Q: The target is a type II toxin-antitoxin system RelE/ParE family toxin: MSRCTVNFTRAALKELNKPDKPLRRRILAAITLLEENPRPDGVKKLAGDENAWRIRIEDYRVLYEIHDGKLLVVIFRAAHRREVYRGR

The starting nanobody, numbered sequentially like the target, is: QVQLQESGGGLVQAGGSLRLSCTTSGFTFSIHVLSWFRQAPGEEREFVGAILVFFDVEYYADSVKGRFTISRDNAKNTFYLQMNSLKTEDTAVYYCAAARKVVLHLKLLEVYNYWGQGTQVTVSS

Predicted starting complex, target first:
Amino acid sequence: MSRCTVNFTRAALKELNKPDKPLRRRILAAITLLEENPRPDGVKKLAGDENAWRIRIEDYRVLYEIHDGKLLVVIFRAAHRREVYRGR
Amino acid sequence: QVQLQESGGGLVQAGGSLRLSCTTSGFTFSIHVLSWFRQAPGEEREFVGAILVFFDVEYYADSVKGRFTISRDNAKNTFYLQMNSLKTEDTAVYYCAAARKVVLHLKLLEVYNYWGQGTQVTVSS
């Protein structure tokens, strides 16, 4: 059973510091589960990009890439739902 | 180059307390995870606790939750492990470790780029 490494872009790191500490801990806990299963129940694949995935935590959305050959997940957005689709 | 040096180890009676220090030096601005591990004789190195520096969020092994507390003094470049209600099974060499990336596999030794040399903690009955 293979376990993924989770990395963060600089943008995702900055966005994850915006929610208060209790919410940030819950978001990070959900991201941790991607280490064991990068495609959990309730995940959505974003249209037009084979390698863009989204999970939801309360009003937050976490967007990430899956690199199966490298056992790697890269979090590239973690923002409130009203902000995460801005500039699409 | 980042260097880590542990201190504060020693002999303490069961039920007692001890505070370990890990002083960091070098280009520490790139460090995102600071962790404590321990190793008893004949055992593998085991995770004790960590702080995700950038997020200011702490995690602990179940065996030490409620007894051990991680803290930092950024002015002194020092990372602490406060150990309370010590038990004989806490006897080990304690190591601090650091990773340059925000990693969530906190128990995996290979994610840490830098290690201290260890400090002995001995808990007598």

A: All structures and binding effects here are computed predictions, not laboratory measurements.

Q: With that nanobody as the template, what does p.Val102Pro in CDR3 do?

A: Predicted affinity holds steady. Val102 rests against target Phe8, whereas proline only grazes Phe8 and Val6, so the closer contact seems to matter little. The template keeps valine.

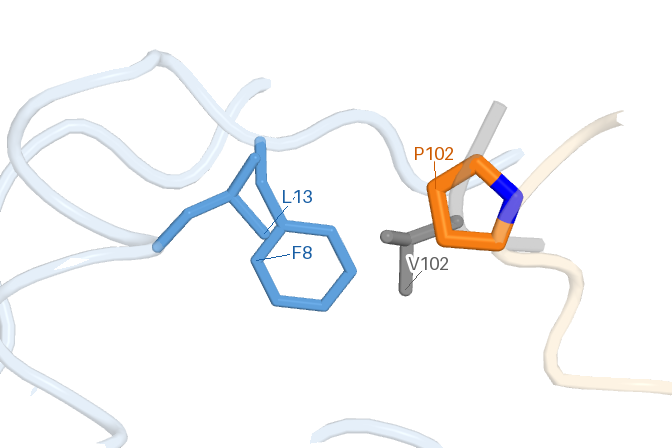
The mutation p.Val102Pro, with the old side chain gray, the new one orange, and target Phe8 and Leu13 blue. The close-ups each come from a single predicted structure, whose polar contacts are dashed; the text follows the consensus of the predictions, so the two can differ.

Q: What about p.Phe55Ile in CDR2 with p.Val102Tyr?

A: This mutant is predicted to bind worse. In the template, Phe55 lies against target Leu13, Leu16, Arg24 and Leu28, and Val102 against Phe8. The mutant cannot be placed reliably, so its contacts are unknown, and neither mutation can be blamed alone.

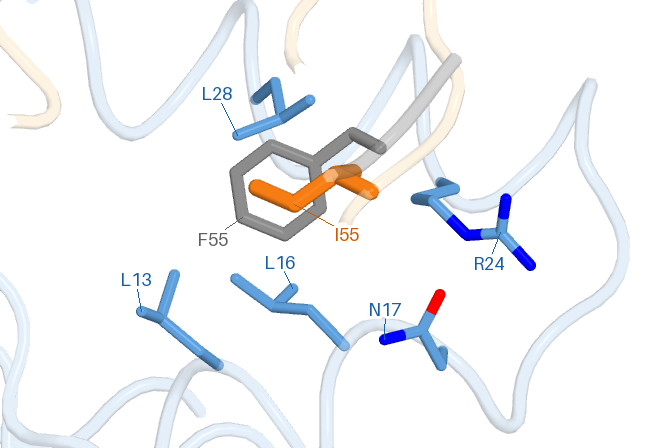
The site of p.Phe55Ile, with target Leu13, Leu16, Arg24 and Leu28.

Q: And p.Leu104Arg in CDR3?

A: It is predicted to diminish binding. Leu104 sits against target Ile31 and Thr32. No dependable arrangement emerges for arginine, but a charge plausibly suits this largely nonpolar patch poorly.

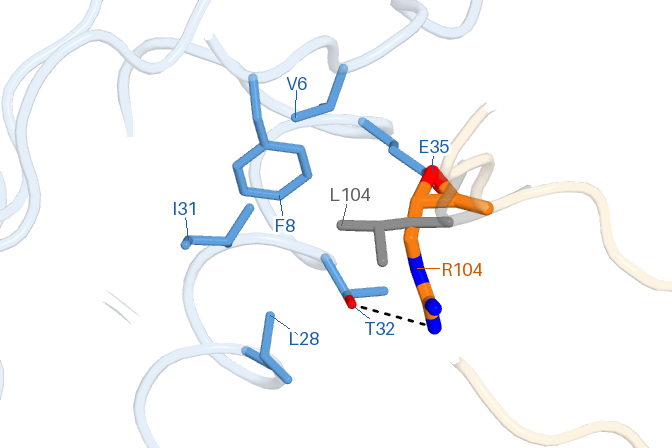
The site of p.Leu104Arg, with target Phe8, Ile31 and Thr32.

Q: Next door, how does p.His105Thr fare?

A: Predicted binding is about the same, so histidine stays. Threonine gives up the packing against target Arg3 and Glu35 but keeps the backbone hydrogen bond to Glu35, suggesting the ring is dispensable here.

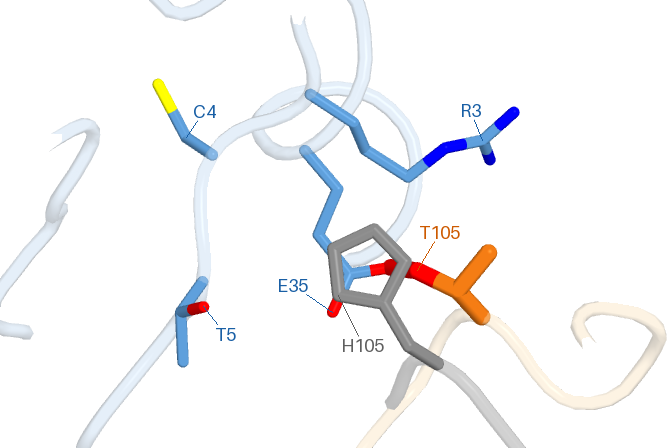
A view of p.His105Thr with target Arg3 and Glu35.

Q: What happens with p.Val57Leu in CDR2 and p.Val111Arg in CDR3?

A: Predicted affinity rises sharply, and this mutant becomes the template. Val57 meets only target Arg25, while the longer leucine also reaches Lys21 and Arg24, probably using their hydrocarbon stems as a packing surface. Val111 has no stable contact, whereas arginine forms a salt bridge with target Glu35, despite the positive Arg3 nearby.

Elsewhere, binder Asp56 and Leu104 gain packing against Lys21 and Phe8 respectively, and binder Glu58 loses its salt bridge to Lys21. This comparison cannot divide the credit between the mutations.

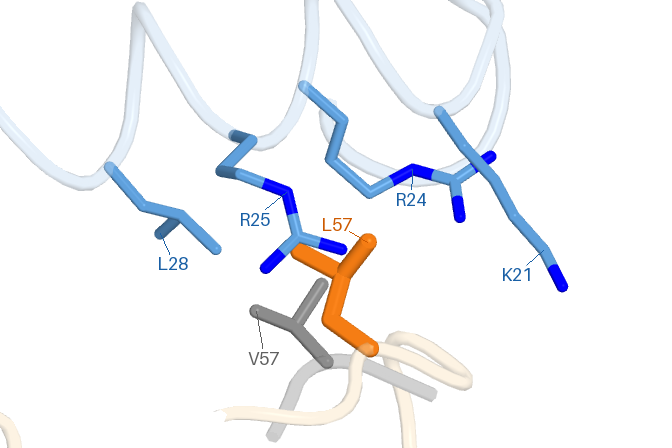
A view of p.Val57Leu with target Lys21, Arg24 and Arg25.

Q: How about p.Phe54Tyr in CDR2 with p.Leu104Ser?

A: The pair is predicted to diminish binding. Tyrosine preserves Phe54's contacts with target Leu13 and Asn17. Leu104, in this template, touches target Val6, Phe8, Ile31, Thr32 and Glu35, while serine only packs against Thr32 and hydrogen-bonds to Glu35. Binder His105 also loses its hold on Glu35. Reduced nonpolar packing is a likely cause, though the mutations are not separated.

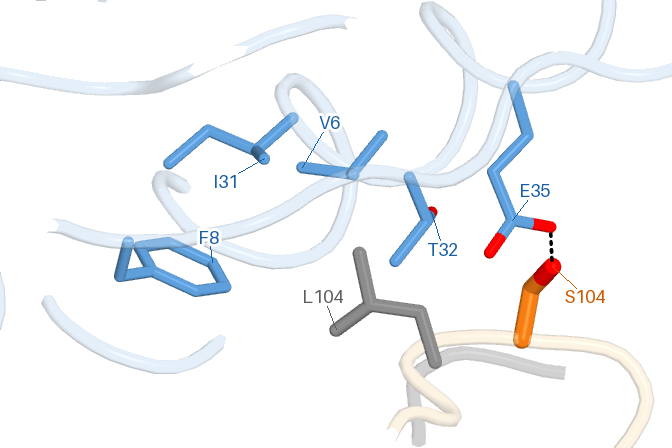
The site of p.Leu104Ser, with target Val6, Phe8, Ile31, Thr32 and Glu35.

Q: And p.Phe54Val alone?

A: This mutant is predicted to bind better and becomes the template. Like phenylalanine, valine lies against target Leu13 and makes a backbone hydrogen bond to Asn17. A ring appears unnecessary, but the contacts do not explain the gain.

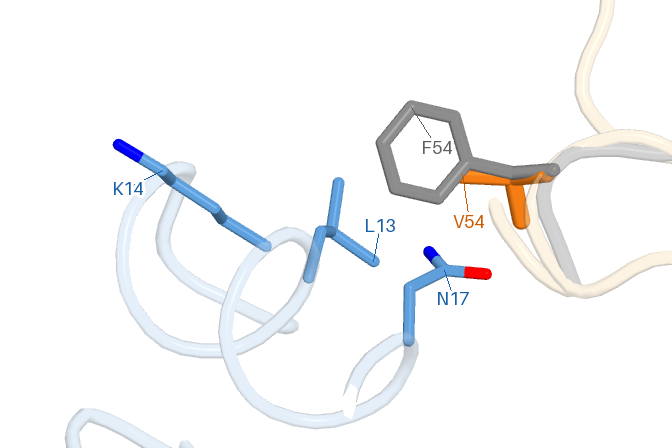
A view of p.Phe54Val with target Leu13, Lys14 and Asn17.

Q: What does the reversal p.Arg111Val do?

A: Predicted affinity falls, so arginine stays. The salt bridge to target Glu35 disappears, and valine finds no lasting partner. Binder Val54 also loses Leu13, and His105 loses a hydrogen bond to target Glu36. This isolates a contribution from Arg111, probably through charge pairing.

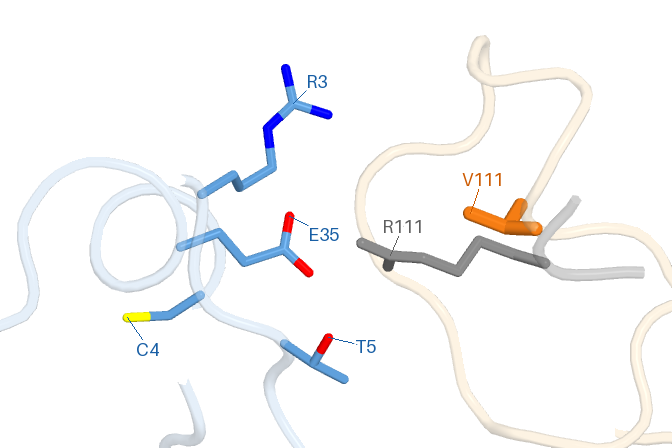
The site of p.Arg111Val, with target Arg3 and Glu35.

Q: What of p.Val54Thr with p.Phe55Met?

A: The mutant is predicted to bind far worse. Both positions keep their backbone hydrogen bonds, to target Asn17 and Arg24 respectively, but neither covers Leu13 any longer. Methionine still reaches target Leu16 and Leu28, yet stops packing against Arg24. A more polar residue beside a flexible chain may cover this hydrophobic surface poorly, although their separate effects are unknown.

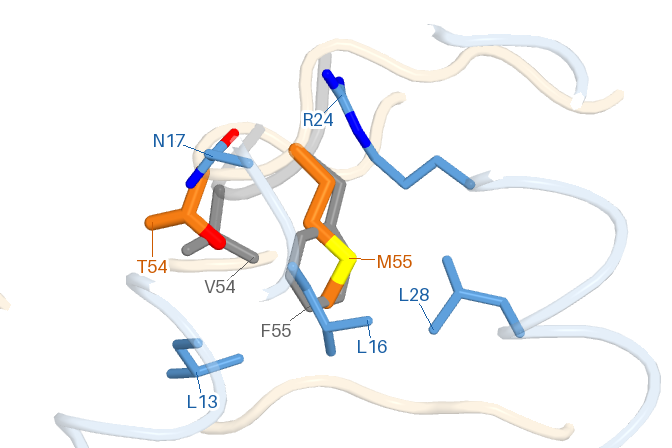
The mutations p.Val54Thr and p.Phe55Met, with target Leu13, Leu16, Asn17, Arg24 and Leu28.

Q: And p.Leu57Pro with p.Arg111Ile?

A: Predicted affinity falls steeply. The template's Leu57 lies along target Lys21, Arg24 and Arg25, and its Arg111 pairs with Glu35. The mutant's placement is too uncertain to assign contacts. Isoleucine cannot form a salt bridge, and proline may distort CDR2, so either could contribute.

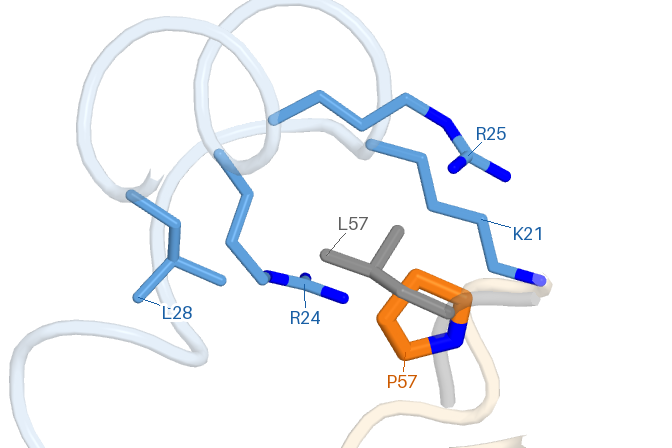
The mutation p.Leu57Pro, overlaid on the template's pose, with target Lys21, Arg24 and Arg25.

Q: How does p.Leu104Tyr do?

A: It is predicted to diminish binding greatly. Leucine nestles among target Val6, Phe8, Ile31, Thr32 and Glu35, whereas tyrosine merely brushes Thr32. Binder Val102 and Val103 gain contacts, but Val54 and His105 lose some. The ring seems too bulky for the space leucine fills.

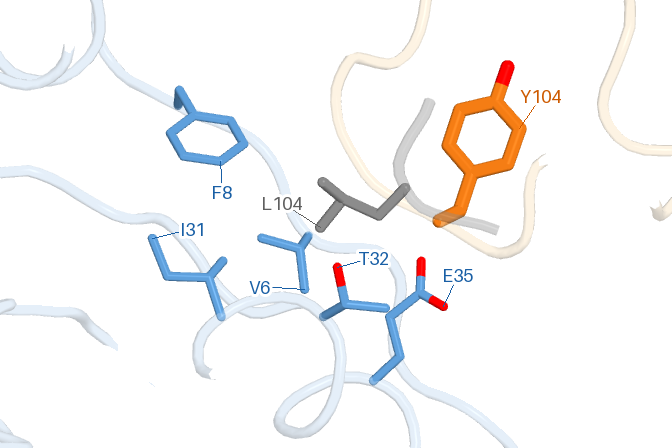
A view of p.Leu104Tyr with target Val6, Phe8, Ile31, Thr32 and Glu35.

Q: What about the charge swap p.Glu58Arg in CDR2?

A: Predicted affinity is essentially unchanged, and glutamate stays. Both residues make a backbone hydrogen bond to target Arg25. That bond needs no particular side chain, which may explain why arginine is tolerated even near the target's positive Lys21.

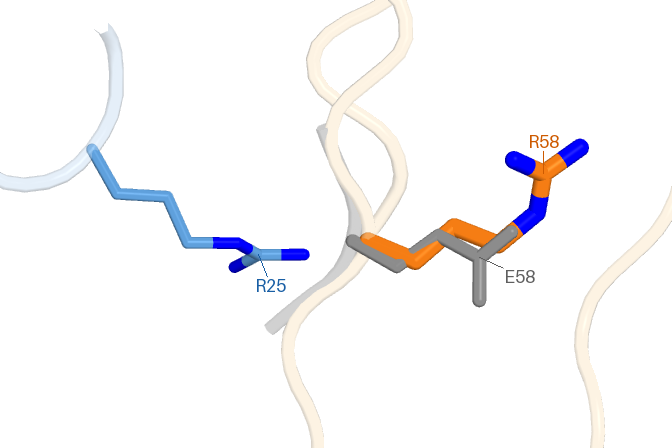
The site of p.Glu58Arg, with target Arg25.

Q: What comes of p.Lys101Arg with p.Lys107Gly, both in CDR3?

A: Together they are predicted to boost binding, and both enter the template. Lys101 only skims target Asn7, while arginine packs against it and forms a hydrogen bond, as suits its flat, donor-rich tip. Position 107 has no consistent contact either way. Binder Leu108 gains packing against target Arg3, and His105 loses its hydrogen bond to Glu35. Arginine offers the visible explanation, but glycine could also help by letting the loop adjust.

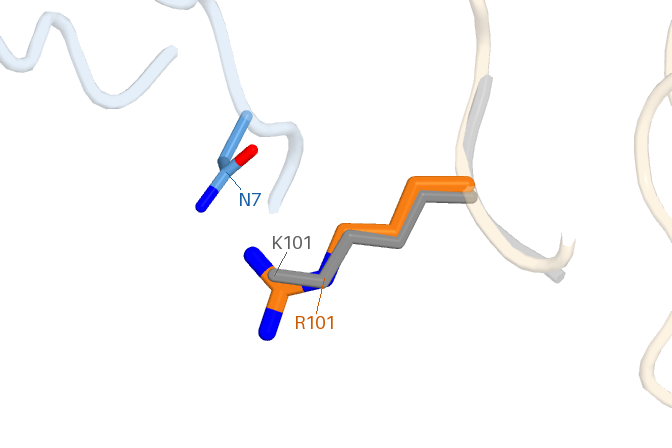
A view of p.Lys101Arg with target Asn7.

Q: And p.Phe55Val by itself?

A: This mutant is predicted to bind much worse. Phenylalanine spans target Leu13, Leu16, Arg24 and Leu28, but valine packs only against Leu16, while keeping the backbone hydrogen bond to Arg24. Binder Asp56 and His105 lose packing too. Hydrophobicity alone appears insufficient without the ring's breadth.

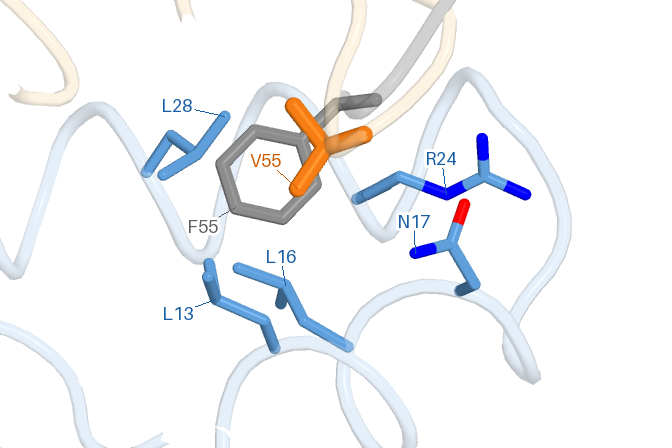
The site of p.Phe55Val, with target Leu13, Leu16, Arg24 and Leu28.

Q: What does p.Leu108His in CDR3 do?

A: It leaves predicted binding much as it is, so the template keeps leucine. Leu108 leans on target Arg3, which histidine hardly reaches, and binder His105 loses its hydrogen bond to Glu36. Neither contact seems decisive.

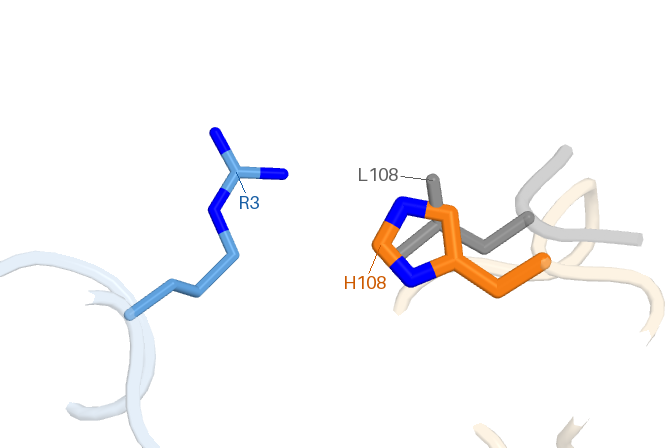
A view of p.Leu108His with target Arg3.

Q: How about p.Phe55Arg with p.Arg111Thr?

A: Predicted affinity falls a long way. The nanobody adopts a different orientation, and neither new residue holds a contact. Gone are Phe55's packing among the target leucines and Arg111's salt bridge to Glu35. Both losses probably matter, given the single mutants at these positions.

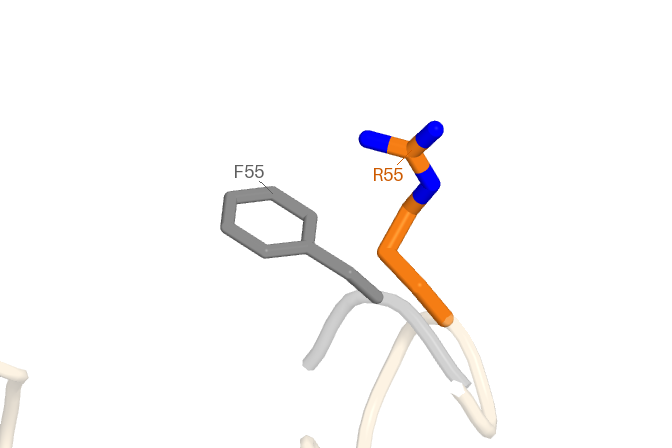
The mutation p.Phe55Arg, with the template overlaid on the new pose and no target residue near enough to draw.

Q: Which design comes out best overall?

A: The one carrying p.Phe54Val, p.Val57Leu, p.Lys101Arg, p.Lys107Gly and p.Val111Arg. It is predicted to bind far better than the start, with a confidently modelled interface.

Its sequence is: QVQLQESGGGLVQAGGSLRLSCTTSGFTFSIHVLSWFRQAPGEEREFVGAILVVFDLEYYADSVKGRFTISRDNAKNTFYLQMNSLKTEDTAVYYCAAARRVVLHLGLLERYNYWGQGTQVTVSS

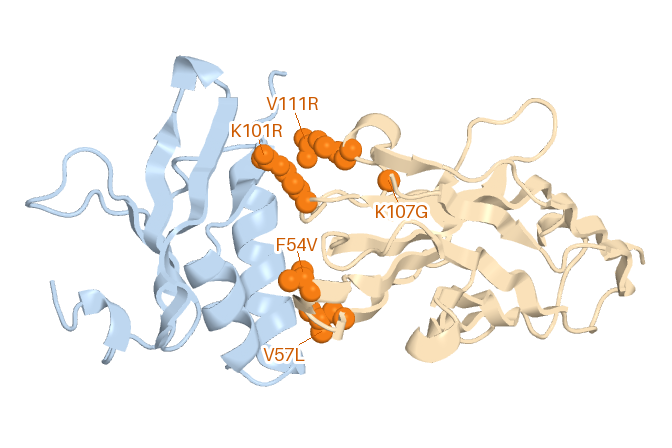
The whole final complex, with the target pale blue, the binder pale orange and side chains differing from the start as orange spheres.

Q: What does this target want from a binder?

A: The predictions favor two hydrophobic anchors: the broad ring of Phe55 against target Leu13, Leu16, Arg24 and Leu28, and the medium-sized aliphatic Leu104 against target Val6, Ile31 and Thr32. Around them, they favor a small nonpolar valine at binder position 54 and arginine at 111 to pair with target Glu35. Leu57 along the target's basic helix, Arg101 at target Asn7, and Gly107 also feature, though each is supported only in combination.

Binder positions 58, 102, 105 and 108 each tolerate the single substitution tried. The predictions argue against shrinking Phe55, putting arginine or a bulky ring at 104, or removing the charge at 111. Less certainly, because these come from paired mutations, they disfavor polar residues at 54, serine at 104 and proline at 57.